A nanobody against tRNA pseudouridine synthase A

We start with a nanobody that lies across tRNA pseudouridine synthase A from Anaeromyxobacter, touching it with all three CDR loops and part of its framework. The structures and effects we'll discuss are model predictions, and none has been checked by experiment.

Here is the target: MERRSYALRLAYDGGRFRGFQRQPGLPTVQQALEEALERLGVRAQLHVAARTDAGVHALAQVVSFSARAALDPAALRRGLNEGLPEGILVLDAARVGPSFHARGSAASRTYVYLVGAPPPEGLRPYAWTLPDARAFPELAEVPPLDAAAMREALGAAVGEHDFVGFARPGEQRGTVRTLLRAEVVEAGWAPLVAVVLEGKGFLRAMVRNLVGTAVAVGLGRAPPDVIRTLLATRGRYRGVRAPGWGLTLAAVRYPDGAWPSPAAPPDPAASR

And here is the starting binder: EVQLVESGGGLVQAGGSLRLSCVASGITFGRKFSAWYRQPPGNERDWVATIFGSLTSYADSVKGRFTVSRDNAKNTLYLQMNSLEPEDTATYYCWDQKGRIWGQGTLVTVSS

Modelled complex:
């Protein structure tokens, strides 16, 4: 049978998993998805748009694979969701072109990080609550986060830079990446700050290190120019890495025609 | 034991707006994924929007026009639909991962 390519859009509660990538003896999103596919008679190598660390959530992760079976995307989505454990949901499935690759075809990834003084109870699993005595042991009370200072500090990271100082040690590939935008948004209805980072691709730990540095700036615990300085000197970040549970992969964007619309007409304004 | 009840559908002119509600009993929204799906006449159910905590994601066909939200005090999930098009005509369903259940649906008809 001819090989055919498929893509899945999925959401997951990262708190139930030790990351996306399969690890021996640990619950991972990849393992759960592979086991659900095997129950449907599909054995395939999975490609993922963004490998997420332990505890990191996703609203719009993308996975692709090839199989020698003619799979109906609607039935695939339903069948996967019947076999997946709590905390993972396949939102959409599609047949894609043979050159589509979830990682290689993606134009960008957008992460959202939630951090703030005691969030509403329903948000606590998805936000970094301050004060955090492990990260900032000298803070007894929650100072207001200075969102403007965070925004200014993160603005230095927009563009193409060598992010080696924000990467996990031992990175084997090149460390130059492009950050397309960085936003810091105060929620008007909650004491939360959202850090929004969109980039063409990210190094391991890069988002969490950038956020941790920006939060330190916002708390007055790091110089306002620390991110600019680390990028200019290729200095290693030595501060707090933001915890994974505050981070959500919110979007993966693909060029026109790379992800066909399943049942609705394409929206010319949303894709490109 | 777990029940989802959609309401707020109806007939609306193209360009108009509607707000759908989904009231839950037997579960509390906000702990698991919840979603809106729609079933156009004669077609399969299509994903529309997902909410997880306060984070949301949308199908490309509805981005910028539809907004999903939740009211914890009322245990209610909402779908605000603006700039409606005839192609949005469908029966709309809410879904919750915990019970893996659907509501009965609410019909939205968009006339040109």
């Amino acid at each position: 049978m001819e090989r055919r390519s498929y893509a899945l859009r999925l959401a997951y509660d990262g708190g139930r998993f030790r990351g996306f990538q399969r690890q021996p003896g640990l619950p991972t999103v990849q393992q759960a998805l592979e086991e659900a596919l095997e129950r449907l008679g599909v054995r395939a190598q999975l490609h993922v748009a963004a490998r997420t660390d332990a505890g990191v959530h996703a609203l719009a992760q993308v996975v692709s694979f090839s199989a020698r079976a003619a799979l109906d995307p609607a039935a695939l989505r339903r069948g996967l969701n019947e076999g997946l454990p709590e905390g993972i949901l396949v939102l959409d499935a599609a047949r894609v072109g043979p050159s589509f690759h979830a990682r290689g075809s993606a134009a960008s990834r957008t992460y959202v990080y939630l951090v703030g003084a005691p969030p509403p109870e329903g948000l606590r699993p998805y936000a970094w609550t301050l004060p955090d005595a492990r990260a900032f042991p000298e803070l007894a009370e929650v100072p207001p986060l200075d969102a403007a200072a965070m925004r200014e500090a993160l603005g230095a990271a927009v563009g193409e830079h060598d992010f080696v100082g924000f990467a996990r040690p031992g990175e084997q590939r090149g460390t130059v990446r492009t950050l397309l935008r960085a936003e810091v948004v105060e929620a008007g209805w909650a004491p939360l700050v959202a850090v929004v980072l969109e980039g063409k691709g990210f190094l391991r730990a890069m988002v969490r290190n950038l956020v941790g540095t920006a939060v330190a700036v916002g708390l007055g615990r790091a110089p306002p120019d620390v991110i600019r300085t680390l990028l200019a000197t290729r200095g290693r970040y030595r501060g707090v890495r933001a915890p994974g549970w505050g981070l959500t992969l919110a979007a993966v964007r693909y060029p026109d025609g790379a992800w066909p619309s399943p049942a609705a007409p394409p929206d010319p304004a949303a894709s490109r | 034991e777990v029940q989802l009840v959609e309401s707020g559908g109806g007939l609306v002119q193209a360009g108009g707006s509607l707000r759908l509600s989904c009231v839950a009993s037997g579960i509390t929204f906000g702990r698991k994924f919840s979603a809106w799906y729609r079933q156009p006449p004669g077609n399969e159910r299509d994903w529309v929007a997902t909410i997880f905590g306060s984070l949301t994601s949308y199908a490309d066909s509805v981005k910028g026009r539809f907004t999903v939200s939740r009211d914890n005090a009322k245990n209610t999930l909402y779908l605000q639909m603006n700039s409606l098009e005839p192609e949005d005509t469908a029966t709309y369903y809410c879904w919750d991962q915990k019970g893996r259940i659907w509501g009965q649906g609410t019909l939205v008809t968009v006339s040109s």

Numbering runs sequentially along each chain, with no antibody scheme. The binder's F33, W47, T50 and W95 cover a patch of target strands that includes A11, Y12, L89 and L91. In CDR2, F52 nestles among the target's D13, H57, L59 and Y126. Around the edges, binder K32 and E44 form salt bridges with target E86 and R78. This is our baseline, the best design so far, to which each new set of swaps is applied.

We begin in CDR3 with R100→K, where the arginine hydrogen-bonds to the backbone of target N81. The swap leaves predicted affinity about steady, and the baseline stays. The lysine only grazes the target's N81, E82 and L84. That hydrogen bond therefore seems dispensable, at least while a long, positively charged side chain remains.

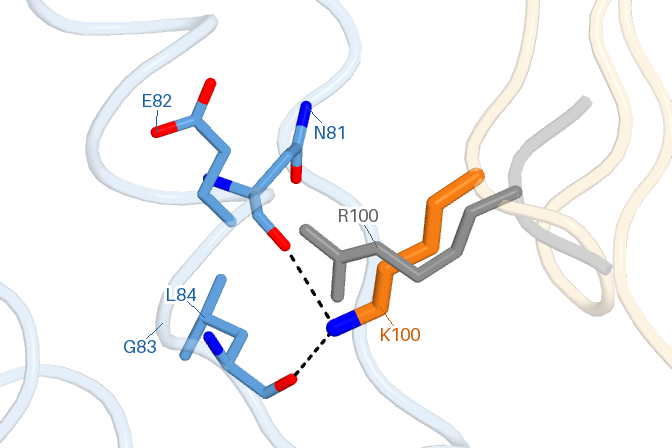
R100→K near target N81, E82 and L84, with the old side chain gray, the new one orange and target residues blue. In every panel, a dashed line is a polar contact in that particular model; the text follows the consensus of the predictions, so the two can differ.

Next come G30→A, F33→S, G53→S and S54→G together. F33 lies against the target's A11, Y12, G87 and L89, S54 rests on L123, and both glycines skim the area around Y126. With these swaps in place, the binder is expected to bind worse, so we drop them. The model cannot place it reliably. Serine at 33 may leave the strand patch poorly covered, but any of the four could be responsible.

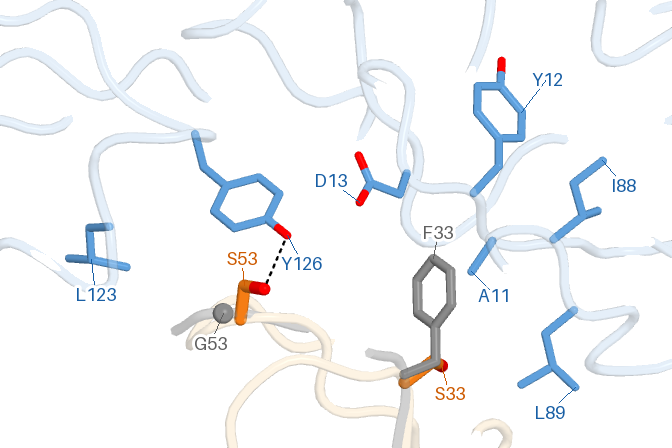
F33→S and G53→S, with target A11, Y12, L89, L123 and Y126.

Now take R31→N, G53→M, Q97→N and G99→N. R31 brushes target Y126, G53 brushes L123 and Y126, Q97 hydrogen-bonds to the I88 backbone, and G99 has no lasting partner. The predicted effect on binding is an improvement, and this becomes the baseline.

N31 hydrogen-bonds to the backbone of target G122 and touches L123. M53 reaches L114, L123 and Y126, N97 settles against L89, and N99 stays free. Elsewhere, binder L55 gains target V112, while S54 leaves L123 and K32 loses its bridge to E86. Burying methionine among greasy side chains is an attractive explanation, though we cannot credit one swap alone.

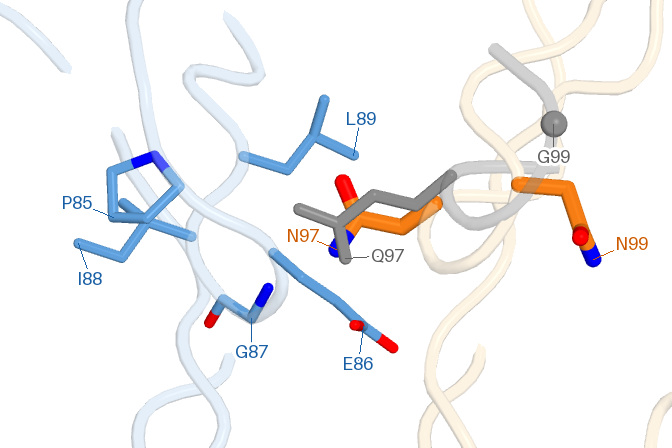
Q97→N and G99→N beside the target stretch from P85 to L89.

In CDR2 we try S57→P, replacing a serine in faint contact with target L59 and A60. This design is predicted to be a far worse binder than the baseline, and we set it aside. It has no dependable bound structure. So light a contact hardly explains the loss; more likely, proline's ring and missing amide hydrogen disturb the binder's backbone.

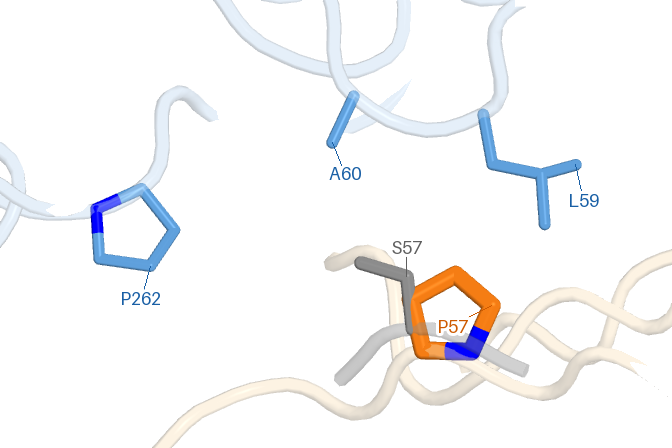
S57→P next to target L59, A60 and P262.

One position along is Y58→W, where the tyrosine has no consistent contact with the target. Through this swap, computed affinity holds roughly steady, so tyrosine stays. The tryptophan reaches A263 and A264 in the target's C-terminal tail, while binder N31 loses L123. The changes may cancel, or touching a probably mobile tail may be worth little.

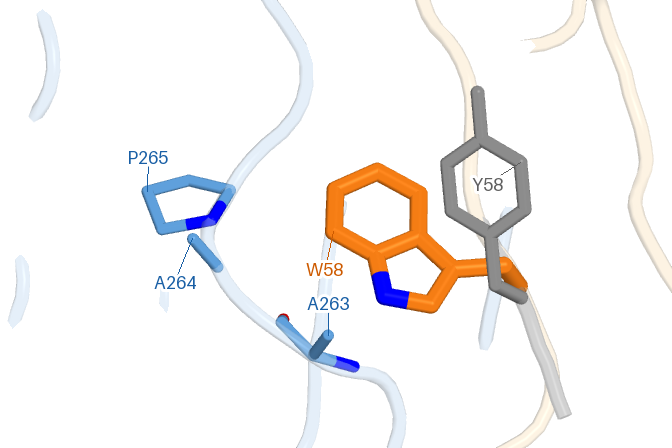
Y58→W alongside target A263, A264 and P265.

We return to CDR3 for R100→Y. In the current baseline, the arginine hydrogen-bonds to the backbones of target N81 and L84. With tyrosine in place, the binder is predicted to bind far worse, and we keep arginine. No trustworthy arrangement emerges. Since lysine gave up hydrogen bonding without apparent cost, the likelier problem is a stiff, neutral ring where the target's carbonyls favor a flexible, positive side chain.

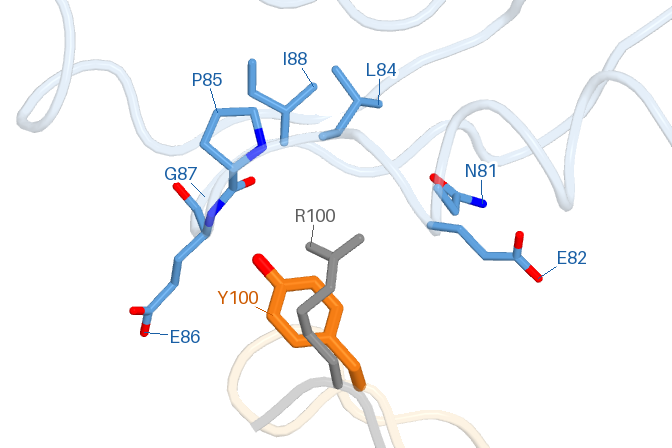
R100→Y with target N81, E82 and the residues from L84 to I88.

In CDR1, consider K32→G. The lysine now forms a salt bridge with target D13, but also sits near the like charge of R16. Judged against the baseline, the modelled effect is neutral, and the swap is not carried forward. Glycine just grazes target Y126, while binder N31 gains Y126 and M53 loses L123. Perhaps the lysine's attraction and repulsion were nearly cancelling.

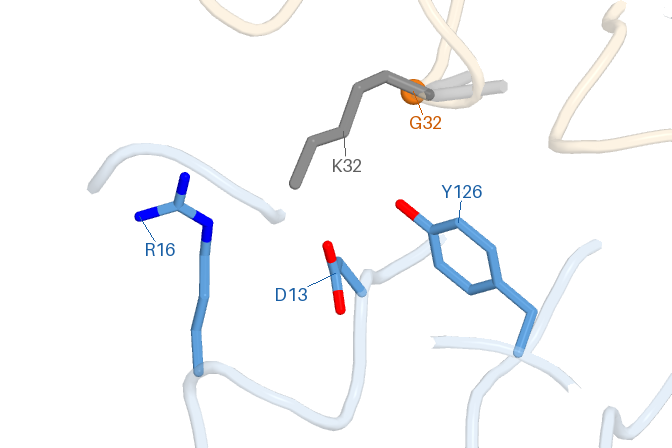
K32→G among target D13, R16 and Y126.

Its neighbor gets F33→Y, at a phenylalanine that presses against target A11, Y12 and D13. This design comes out as a far worse predicted binder, so the baseline stands. The model finds no convincing fit. The only addition is a hydroxyl, which suggests that this site has no spare room, or no partner for a buried polar group.

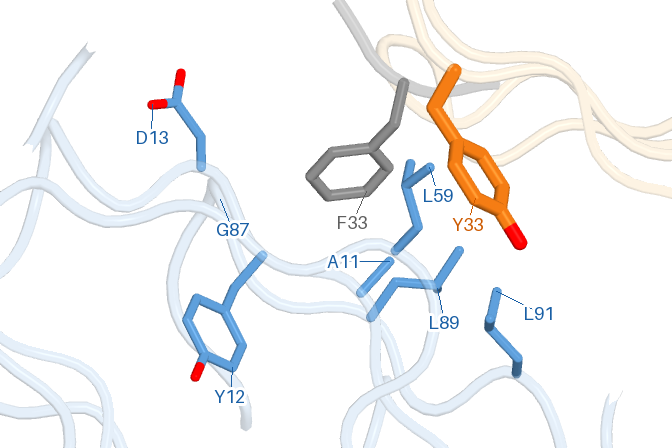
F33→Y facing target A11, Y12, D13 and L89.

The next design combines N31→S, S57→R, N97→H and K98→Y. N31 holds the target's G122 backbone and L123, S57 skims L59 and A60, N97 lies on L89, and K98 brushes E86. Through these swaps, predicted affinity falls steeply, and none is kept. We have no reliable contacts to inspect. A long arginine at 57 could crowd the surface around L59, but that is only one candidate.

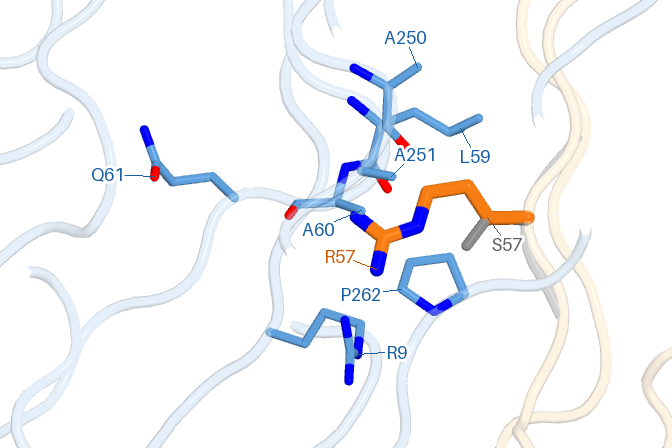
S57→R laid onto the baseline's pose, near target R9, L59, A60 and Q61.

Then we have N31→Y, F52→Y, N97→M and K98→R. Binder positions 31, 97 and 98 start with the partners just described, and F52 sits among target D13, H57, L59 and Y126. With this set in place, the binder is expected to bind far worse, leaving the baseline unchanged. Its placement is uncertain. An extra hydroxyl may not fit the enclosed site at 52, although this design cannot separate the swaps.

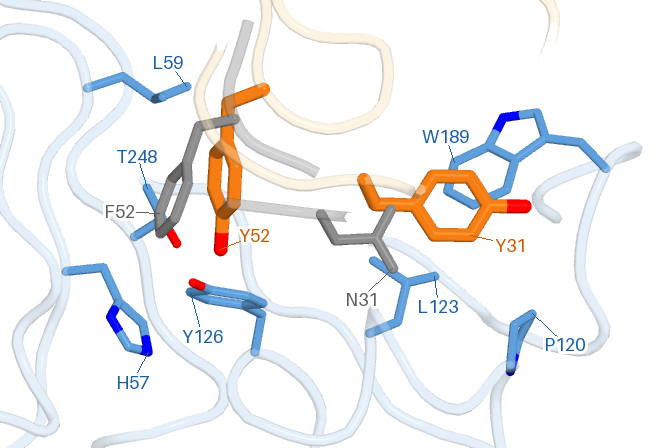
F52→Y and N31→Y, with target H57, L59, L123, Y126 and W189.

Another combination is F33→L, F52→Y, S54→N and L55→A. The phenylalanines occupy their usual sites, S54 touches target W189, and L55 leans on L59, V112 and T248. The predicted effect is a large reduction in binding, and we discard the set. Again the model cannot settle on a complex. Tyrosine at 52 is a recurring suspect, but trimming L55 would also remove hydrophobic contact.

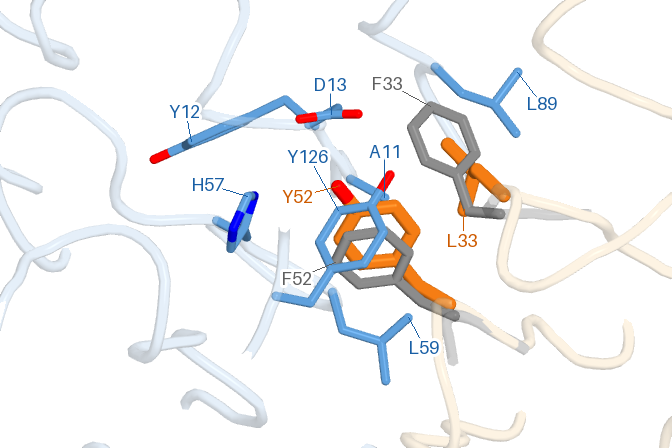
F52→Y and F33→L laid onto the baseline's pose, by target A11, Y12, H57, L59 and Y126.

Now F33→I on its own, replacing the ring that meets target A11, Y12 and D13. This design is predicted to be a far better binder, and it becomes the baseline. Isoleucine keeps A11 and Y12 and lets go of D13, while binder N31 gains target Y126 and M53 gains T248.

A compact, branched hydrophobe may let the neighboring loops seat more closely, which would fit the trouble with the larger tyrosine. Serine and leucine appeared only alongside other swaps, so we cannot say how specific the preference is.

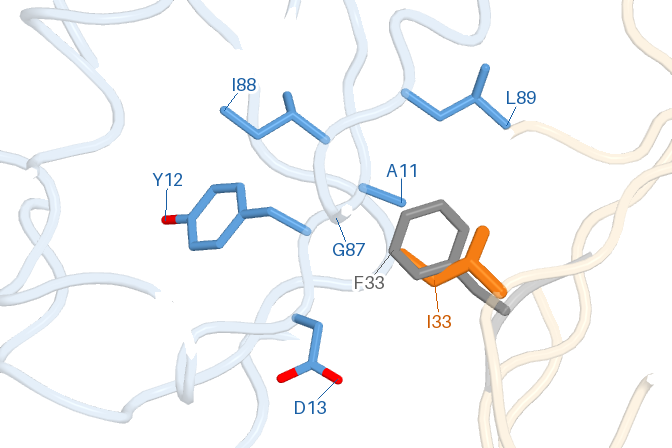
F33→I against target A11, Y12, D13 and L89.

From here we make N97→S, shortening the CDR3 residue that rests on target L89. Through this swap, computed affinity falls, so asparagine stays. The serine loses L89 and manages only a glancing contact with E86. It is probably too short to cover that leucine.

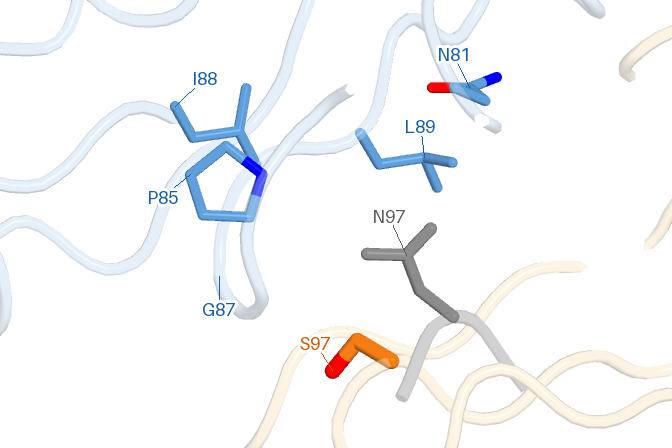
N97→S beside target P85, G87, I88 and L89.

Next are I33→P, L55→Y, S57→T and N97→L. I33 contacts the target's A11 and Y12, L55 contacts V112 and T248, S57 touches L59, and N97 touches L89. With these in place, predicted binding is far worse, and we keep the baseline. No credible bound structure results. Proline could distort the backbone at 33, or tyrosine could overfill the site at 55; the causes remain tangled.

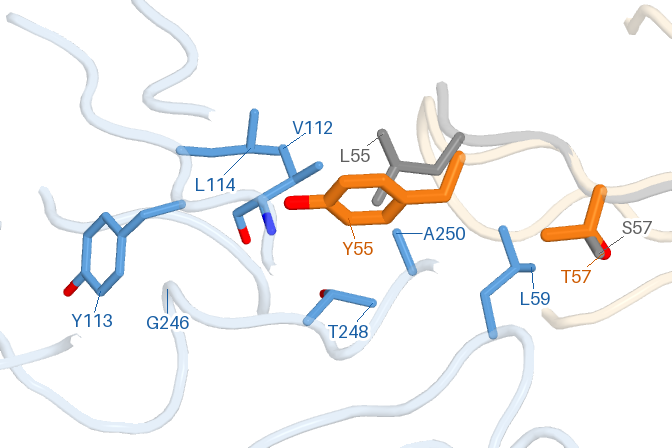
L55→Y and S57→T laid onto the baseline's pose, near target L59, V112, L114 and T248.

We turn to N31→Y by itself. The asparagine hydrogen-bonds to the target's G122 backbone and touches L123 and Y126. The modelled effect on binding is an improvement, and we carry it forward. Tyrosine gives up the hydrogen bond but spreads across G122, L123, Y126 and W189. Elsewhere, binder K98 turns its contact with target E86 into a salt bridge, and Y37 loses a hydrogen bond to the V90 backbone.

The broad ring likely suits this hydrophobic, aromatic surface. Notice that the same swap belonged to an earlier design that fared badly, with F33 still present. A combination's result need not apply to each member.

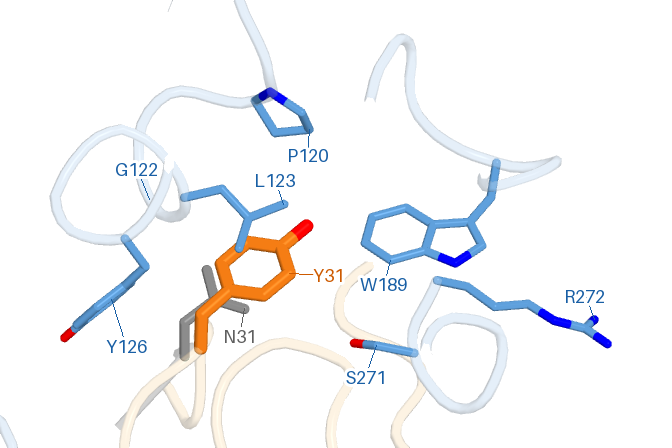
N31→Y among target G122, L123, Y126 and W189.

That is our best design overall, predicted to bind far better than the start, with a confidently modelled interface. It carries R31→Y, F33→I, G53→M, Q97→N and G99→N.

Its sequence is: EVQLVESGGGLVQAGGSLRLSCVASGITFGYKISAWYRQPPGNERDWVATIFMSLTSYADSVKGRFTVSRDNAKNTLYLQMNSLEPEDTATYYCWDNKNRIWGQGTLVTVSS

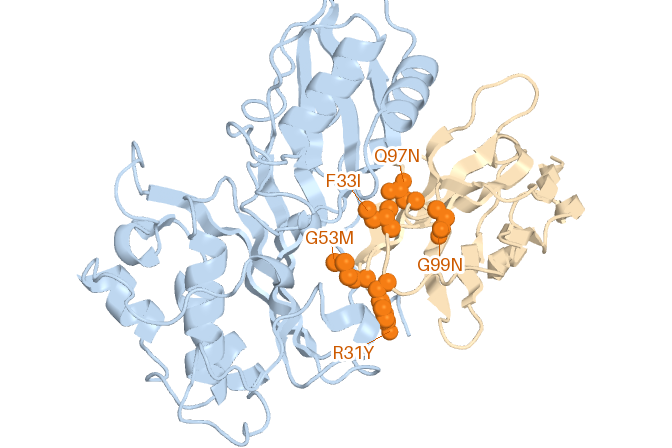
The whole final complex, with the target pale blue, the binder pale orange and side chains that differ from the start as orange spheres.

So what does this target want? The predictions favor a compact hydrophobe at binder position 33, isoleucine over target A11 and Y12, and a broad aromatic at 31, against L123, Y126 and W189. These preferences each rest on a single swap. Binder F52, M53 and L55 extend the hydrophobic surface, while W47, T50 and W95 cover target L89 and L91, though none was varied alone. Position 97 favors asparagine, which reaches L89, over the shorter serine, and 100 favors a long, positive side chain.

The predictions argue against tyrosine at 33 or 100 and proline at 57, with tyrosine at 52 suspect but unproven. Removing the side chain at 32 or enlarging the ring at 58 changes little. What they favor most is a close hydrophobic fit, with room left for the neighboring loops to settle.